# A nanobody against nucleoside 2-deoxyribosyltransferase

A tryptophan, with its broad indole ring, is the landmark of this site on nucleoside 2-deoxyribosyltransferase from Pseudomonadota. It sits in a helix just after a loop rich in asparagine and proline. The binder is a nanobody, numbered sequentially along its chain and not by an antibody scheme.

Target sequence: MRRIYLAGPMTGLPQLNFPAFHAEAARLRALGYDVVNPAELNPNPNTSWQTCMRVDIRELVTCDAVAMLPGWTSSHGATLEHACAVQCGMEVVLASNILSPRQELGAERAEVCHA

Starting nanobody: QVQLQESGGGLVQAGGSLRLSCAASGRPISSYIMGWYRQAPGKERELVATIFTNGATLYADSVRGRFTIARDNAKNTVYLQMNSLNPEDTAVYYCNALDPDAPRGDPNDYWGQGTQVTVSS

Every structure here is predicted, and every verdict on binding is computed from those structures, not measured.

At the start, the nanobody's Ile33 in CDR1 and Leu98 in CDR3 rest against the target's Trp49 and His76. CDR3 also runs along the target loop from Asn42 to Thr47, while CDR2 and the framework cover the stretch from Thr73 to Ala83. Each trial mutates the running best and is compared with it.

## Trial 1: N96Y and P100T

These CDR3 mutations are predicted to impair binding severely. In the starting nanobody, Asn96 hydrogen-bonds to the target's His76, and Pro100 lies against the target's Gln50, sharing a backbone hydrogen bond with it. The variant cannot be placed reliably on the target. Tyrosine may be too bulky, or threonine may loosen a turn that proline held, so the starting design remains the running best.

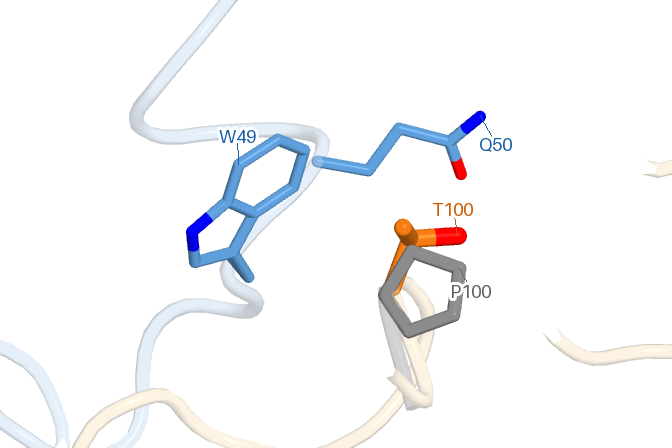
P100T beside the target's Trp49 and Gln50, with the old side chain in gray, the new one in orange and target residues in blue. Dashes in these pictures mark polar contacts in a single prediction; the text follows the consensus of the predictions, so the two can differ.

## Trial 2: D109E

Lengthening this acidic CDR3 side chain by one methylene is predicted to improve binding. Both aspartate and glutamate touch the target's Thr11. Elsewhere, the nanobody's Ala102 gains a backbone hydrogen bond with the target's Trp49, while its Ile33 and Thr50 lose contact with the target's His76. The extra reach may let CDR3 settle more comfortably. D109E is carried forward.

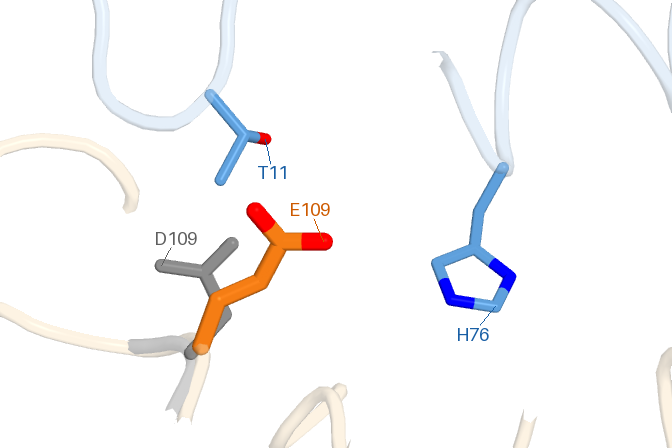
D109E with the target's Thr11 and His76.

## Trial 3: D99T and R104S

The variant with these CDR3 mutations underperforms by a wide margin in silico. The nanobody's Asp99 only grazes the target's Trp49, but Arg104 lies against the target's Leu16, Asn42, Trp49 and Cys52 and hydrogen-bonds to the loop backbone. No dependable complex emerges after the change. Serine is far too short to span that space, although D99T may share the blame. Neither mutation is kept.

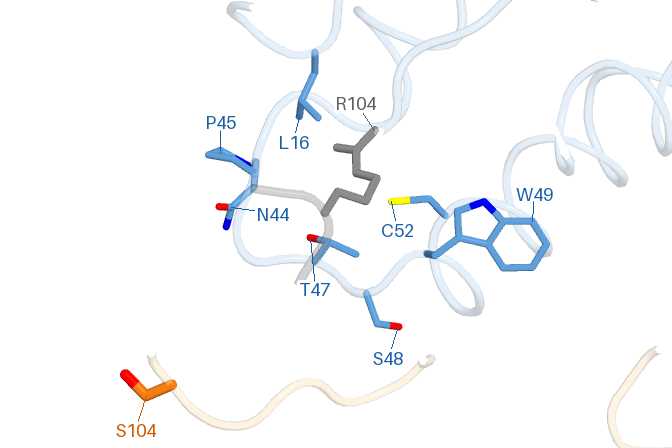
R104S, with the variant laid onto the earlier design's pose, among target residues including Leu16, Asn44, Trp49 and Cys52.

## Trial 4: P28I and D106G

With P28I in CDR1 and D106G in CDR3, the nanobody outperforms the running best in silico. Neither position touches the target consistently before or after, and the backbone bond from the nanobody's Ala102 to the target's Trp49 disappears. The contacts do not explain the gain. Both mutations enter the running best.

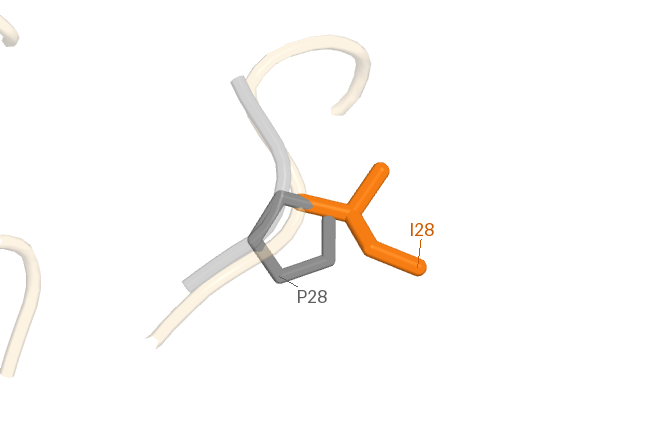
P28I, with no target residue close enough to be drawn.

## Trial 5: R104N

On its own, this CDR3 mutation is predicted to impair binding. Asparagine still touches the target's Trp49, makes backbone hydrogen bonds with Pro45 and Thr47, and finds a hydrogen bond to Thr11. However, it loses arginine's contacts with the target's Leu16 and Cys52 and its bonds to the backbone of Asn42 and Asn44.

Arginine offers a long hydrocarbon stem with hydrogen-bond donors at the tip, which probably suits a spot that combines nonpolar side chains with backbone carbonyls. Arg104 stays.

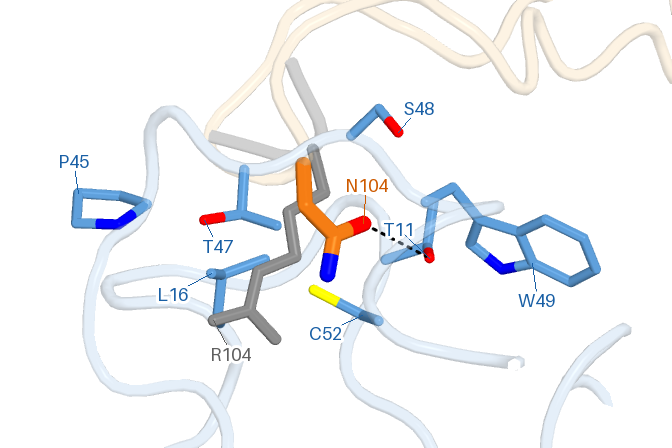
R104N among target residues including Thr11, Leu16, Pro45, Trp49 and Cys52.

## Trial 6: I28P and N108I

Restoring proline in CDR1 while placing isoleucine in CDR3 is predicted to improve binding. Position 28 still has no lasting contact with the target. Where Asn108 only brushed the target's Thr11 and Trp49, Ile108 nestles against both. The nanobody's Pro100 now also meets that tryptophan, Ala102 regains its backbone bond to it, and Glu109 moves from touching the target's Thr11 to hydrogen-bonding with it.

A nonpolar side chain beside the indole is a plausible source of the gain, though N108I is not tested alone. The running best now carries D106G, N108I and D109E.

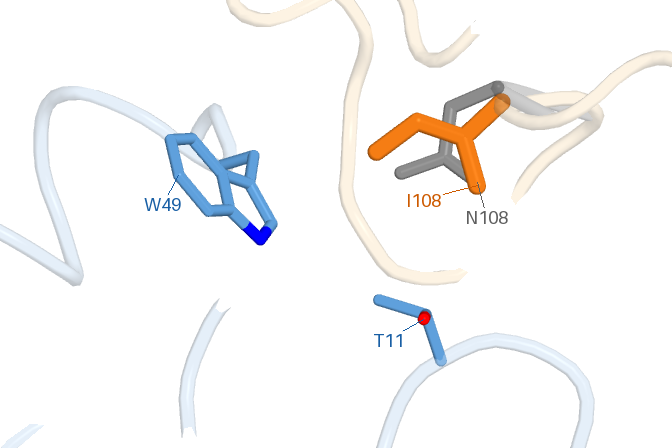
N108I beside the target's Thr11 and Trp49.

## Trial 7: F52Y and E109P

This variant underperforms badly in silico. In CDR2, Phe52 rests on the target's Leu80, whereas tyrosine only skims Leu80 and His76. In CDR3, Pro109 touches the target's Thr11 without glutamate's hydrogen bond, and the nanobody's Pro100 and Ile108 both come away from the target's Trp49. The added hydroxyl may suit a nonpolar patch poorly, and proline may distort CDR3. Both are discarded.

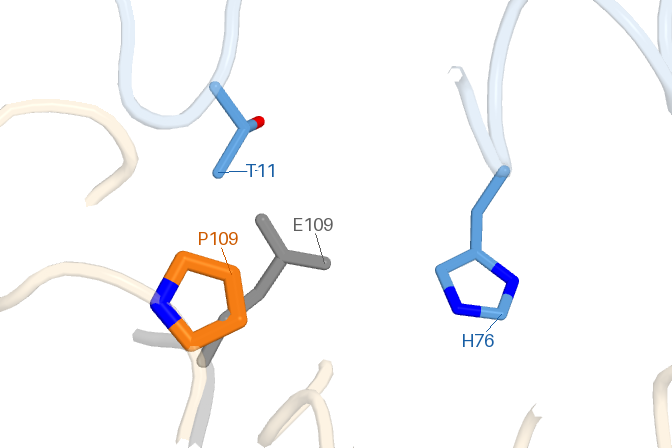
E109P with the target's Thr11 and His76.

## Trial 8: E109V

Valine at this CDR3 position is predicted to impair binding sharply. It touches the target's Thr11, but its side chain cannot hydrogen-bond as glutamate's does. A renewed contact between the nanobody's Ile33 and the target's His76 does not compensate. Because this mutation comes alone, it suggests that a short, branched, nonpolar side chain is a poor fit here. Glu109 is retained.

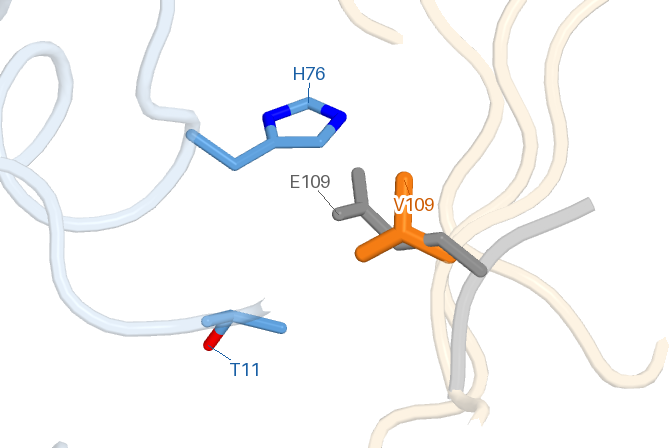
E109V with the target's Thr11 and His76.

## Trial 9: I33E and G35R

A large loss of binding is predicted for these CDR1 mutations. Beforehand, the nanobody's Ile33 leans on the target's Trp49 and Gly35 sits at the edge of contact with the target's His76. Afterward, the model finds no trustworthy arrangement. Glutamate puts charge beside the indole and arginine adds bulk where there was no side chain, so either could be responsible. The running best is unchanged.

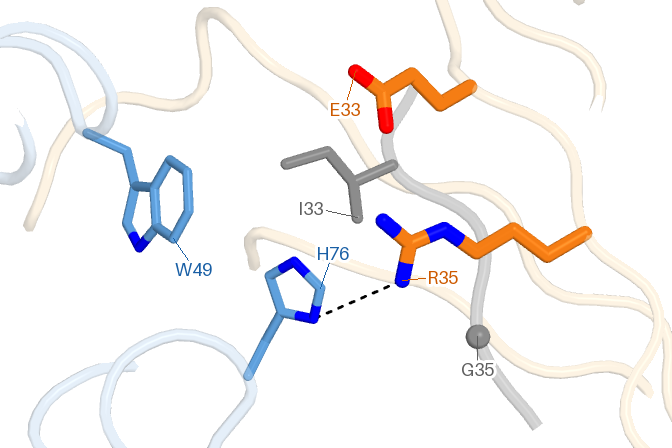
I33E and G35R near the target's Trp49 and His76.

## Trial 10: L98G and D99T

In silico, this CDR3 pair underperforms heavily. The nanobody's Leu98 bridges the target's Trp49 and His76, while Asp99 makes only glancing contact with that tryptophan. The variant has no reliable placement. Glycine removes the bridge and adds flexibility, but D99T also appears in trial 3, and its share cannot be separated out. Both mutations are dropped.

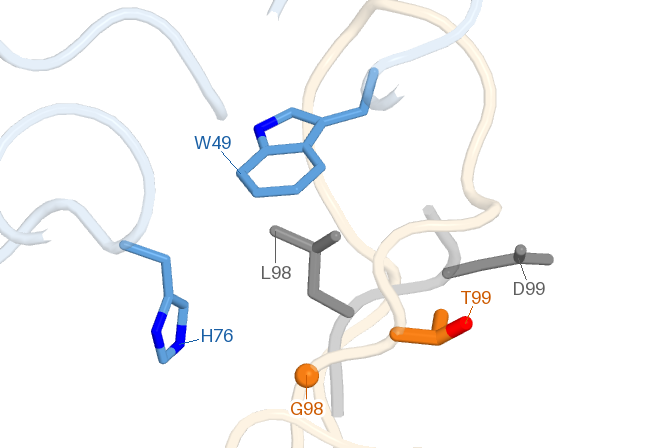
L98G and D99T near the target's Trp49 and His76.

## Trial 11: D101T and E109Q

These CDR3 mutations leave predicted binding essentially unchanged. Position 101 remains peripheral, with aspartate brushing the target's Ser48 and threonine brushing Ser48 and Gln50. Gln109 touches the target's Thr11 without a hydrogen bond.

Unless D101T masks a loss, neither glutamate's charge nor that bond is essential. Length and polarity, which glutamine shares, may matter more. The running best stays as it is.

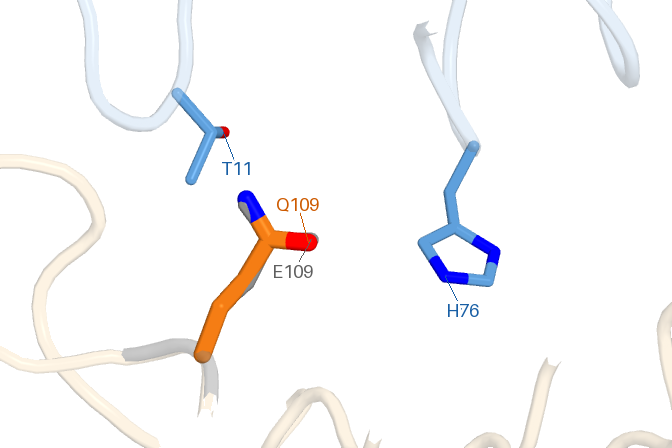
E109Q with the target's Thr11 and His76.

## Trial 12: A102P and P103V

Together, these CDR3 mutations are predicted to impair binding greatly. The nanobody's Ala102 shares a backbone hydrogen bond with the target's Trp49, and Pro103 lies against the target's Asn46. No convincing complex is modelled for the variant. Proline has no backbone NH to donate, and moving its ring one position earlier probably reshapes the loop. The pair is set aside.

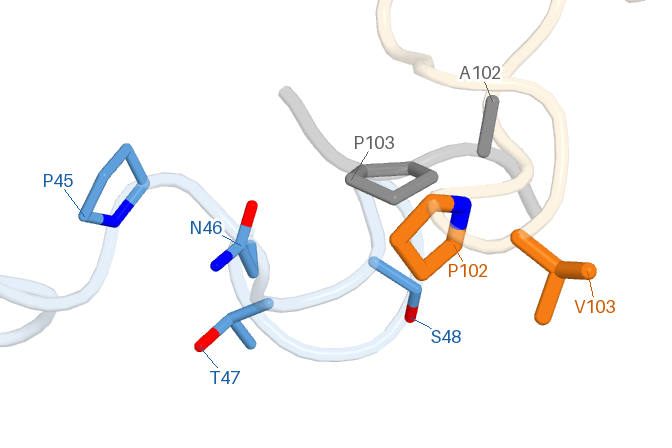
A102P and P103V beside the target's Pro45, Asn46, Thr47 and Ser48.

## Trial 13: A102S and I108R

This CDR3 variant underperforms markedly in silico. Ser102 preserves the backbone bond to the target's Trp49. Arg108 still touches the target's Thr11 but loses the contact that isoleucine made with Trp49, and the nanobody's Glu109 loses its hydrogen bond. New contacts from its Tyr37 to the target's His76 do not offset this. The contacts point toward I108R, without clearing A102S, and neither is kept.

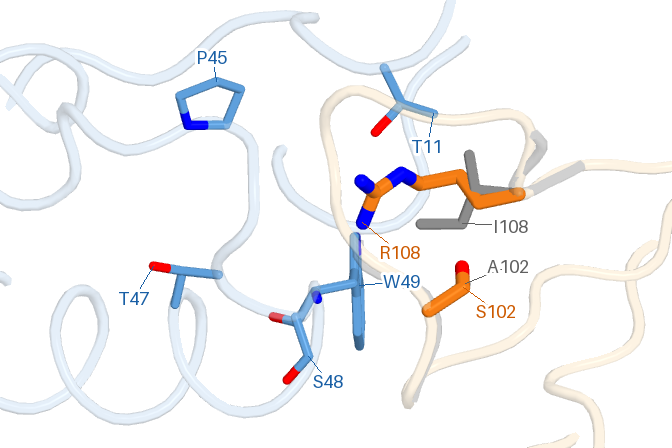
A102S and I108R among target residues including Thr11, Thr47 and Trp49.

## Trial 14: L58G and G105I

The prediction is that these mutations strongly impair binding. In CDR2, glycine gives up Leu58's contacts with the target's Leu80 and Ala83, and the nanobody's Phe52 also leaves Leu80. Its Tyr37 loses a hydrogen bond to the target's Ser74 backbone while gaining one to His76.

In CDR3, Ile105 keeps the backbone bond to the target's Pro45 and adds contact with Leu16 and Pro45. Uncovering the helix may cost more than this gains, or isoleucine may strain the loop. Neither goes forward.

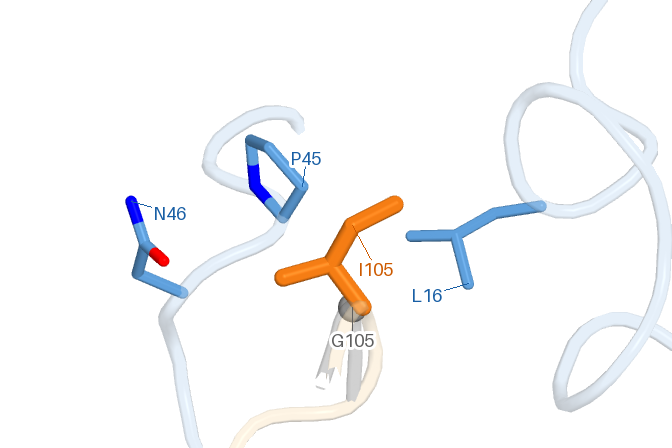
G105I beside the target's Leu16, Pro45 and Asn46.

## Trial 15: P100N and R104V

With these CDR3 mutations, the nanobody underperforms drastically in silico. Pro100 engages the target's Trp49 and Gln50, and Arg104 reaches its Leu16, Trp49, Cys52 and loop backbone. Neither replacement keeps any consistent contact. Valine lacks arginine's reach and side-chain donors, which fits the other results at position 104, though losing proline may also contribute. The running best stands.

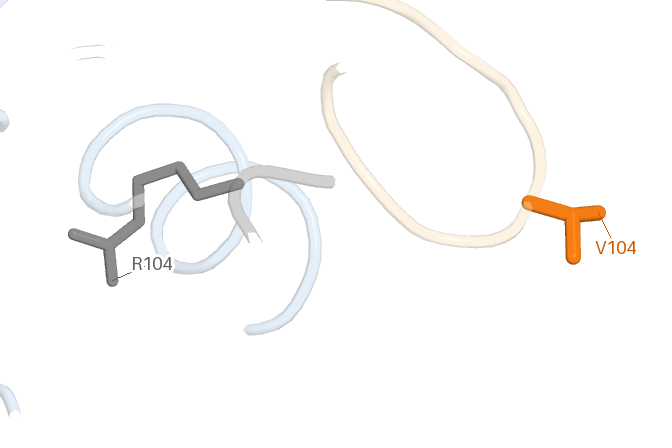
R104V, with the old binder laid onto the new pose and no target residue close enough to be drawn.

## Trial 16: L58I

Exchanging leucine for its isomer in CDR2 is predicted to impair binding. Isoleucine still meets the target's Leu80 but no longer reaches Ala83, and the nanobody's Glu109 loses its hydrogen bond to the target's Thr11. The two side chains are similarly hydrophobic, so shape is the likely cause: leucine branches farther from the backbone. Leu58 stays.

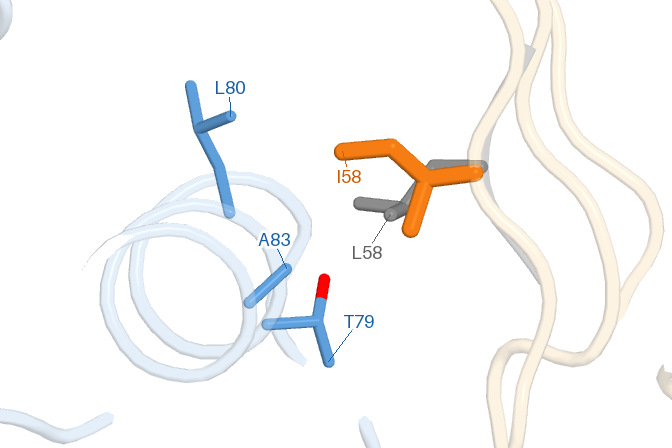
L58I beside the target's Thr79, Leu80 and Ala83.

## Trial 17: I33L and E109L

Placing leucine at these CDR1 and CDR3 positions is predicted to impair binding substantially. Leu33 keeps the contact with the target's Trp49, while Leu109 touches the target's Thr11 without hydrogen-bonding. The nanobody's Tyr37 and Thr50 gain bonds to the target's His76, but Leu58 slips off the target's Ala83. The result echoes E109V, although I33L could play a part. Both are discarded.

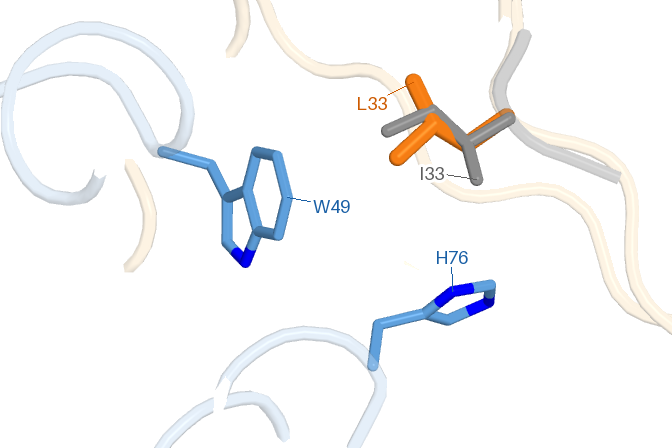
I33L near the target's Trp49 and His76.

## Trial 18: D99Y

This lone CDR3 mutation makes the nanobody underperform severely in silico. Aspartate only grazes the target's Trp49, and tyrosine makes no lasting contact. Elsewhere, the nanobody's Tyr37 and Arg45 gain hydrogen bonds to the target's His76 and Thr73, respectively. These contacts do not account for the loss, so Asp99 may instead help shape CDR3. The mutation is not kept.

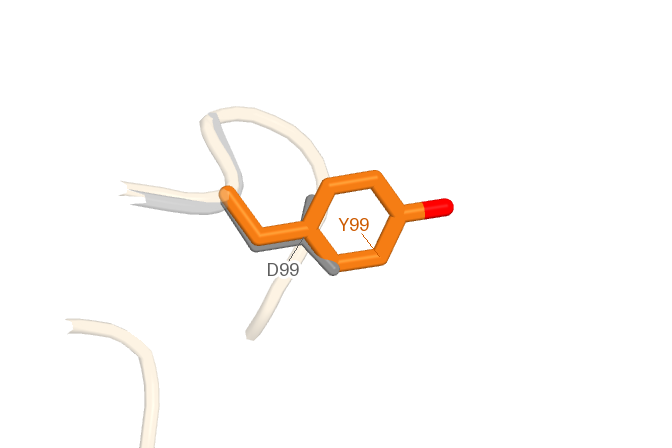
D99Y, with no target residue close enough to be drawn.

## What the predictions favor

The best design overall comes from trial 6 and differs from the start by D106G, N108I and D109E. It far outperforms the starting nanobody in silico, and its interface is modelled with confidence.

Final nanobody: QVQLQESGGGLVQAGGSLRLSCAASGRPISSYIMGWYRQAPGKERELVATIFTNGATLYADSVRGRFTIARDNAKNTVYLQMNSLNPEDTAVYYCNALDPDAPRGGPIEYWGQGTQVTVSS

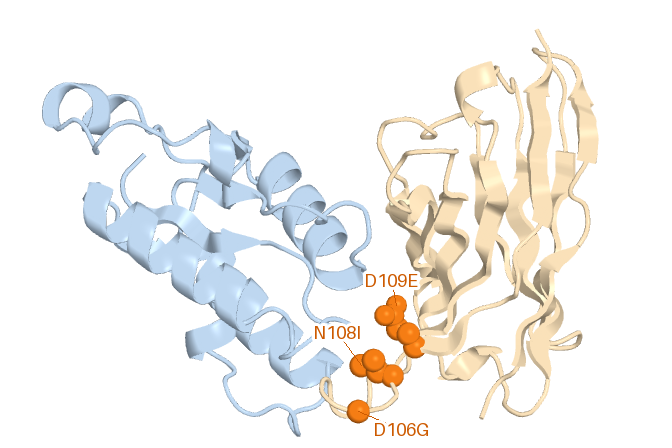
The final complex, with the target in pale blue, the nanobody in pale orange and side chains that differ from the start as orange spheres.

The predictions favor nonpolar side chains around the target's Trp49, supplied by the nanobody's Ile33, Leu98, Pro100 and Ile108. They favor long, donor-tipped Arg104 reaching the target's Leu16, Cys52 and loop backbone, with Pro100, Ala102 and Gly105 adding backbone hydrogen bonds. Beside the target's Thr11, position 109 does best with a long polar side chain: glutamate, or possibly glutamine.

On the other side of the site, the nanobody's Phe52 and Leu58 cover the target's Leu80, and leucine's shape is preferred for reaching Ala83. Nanobody residues Tyr37, Leu47 and Asn96 hydrogen-bond to the target's Ser74, Thr73 and His76, respectively, though none is tested alone.

Single mutations argue against shortening Arg104, placing valine at 109, isoleucine at 58 or tyrosine at 99. Paired mutations more tentatively warn against adding charge at 33, 35 or 108, stripping the leucines at 58 or 98, and disturbing the CDR3 prolines.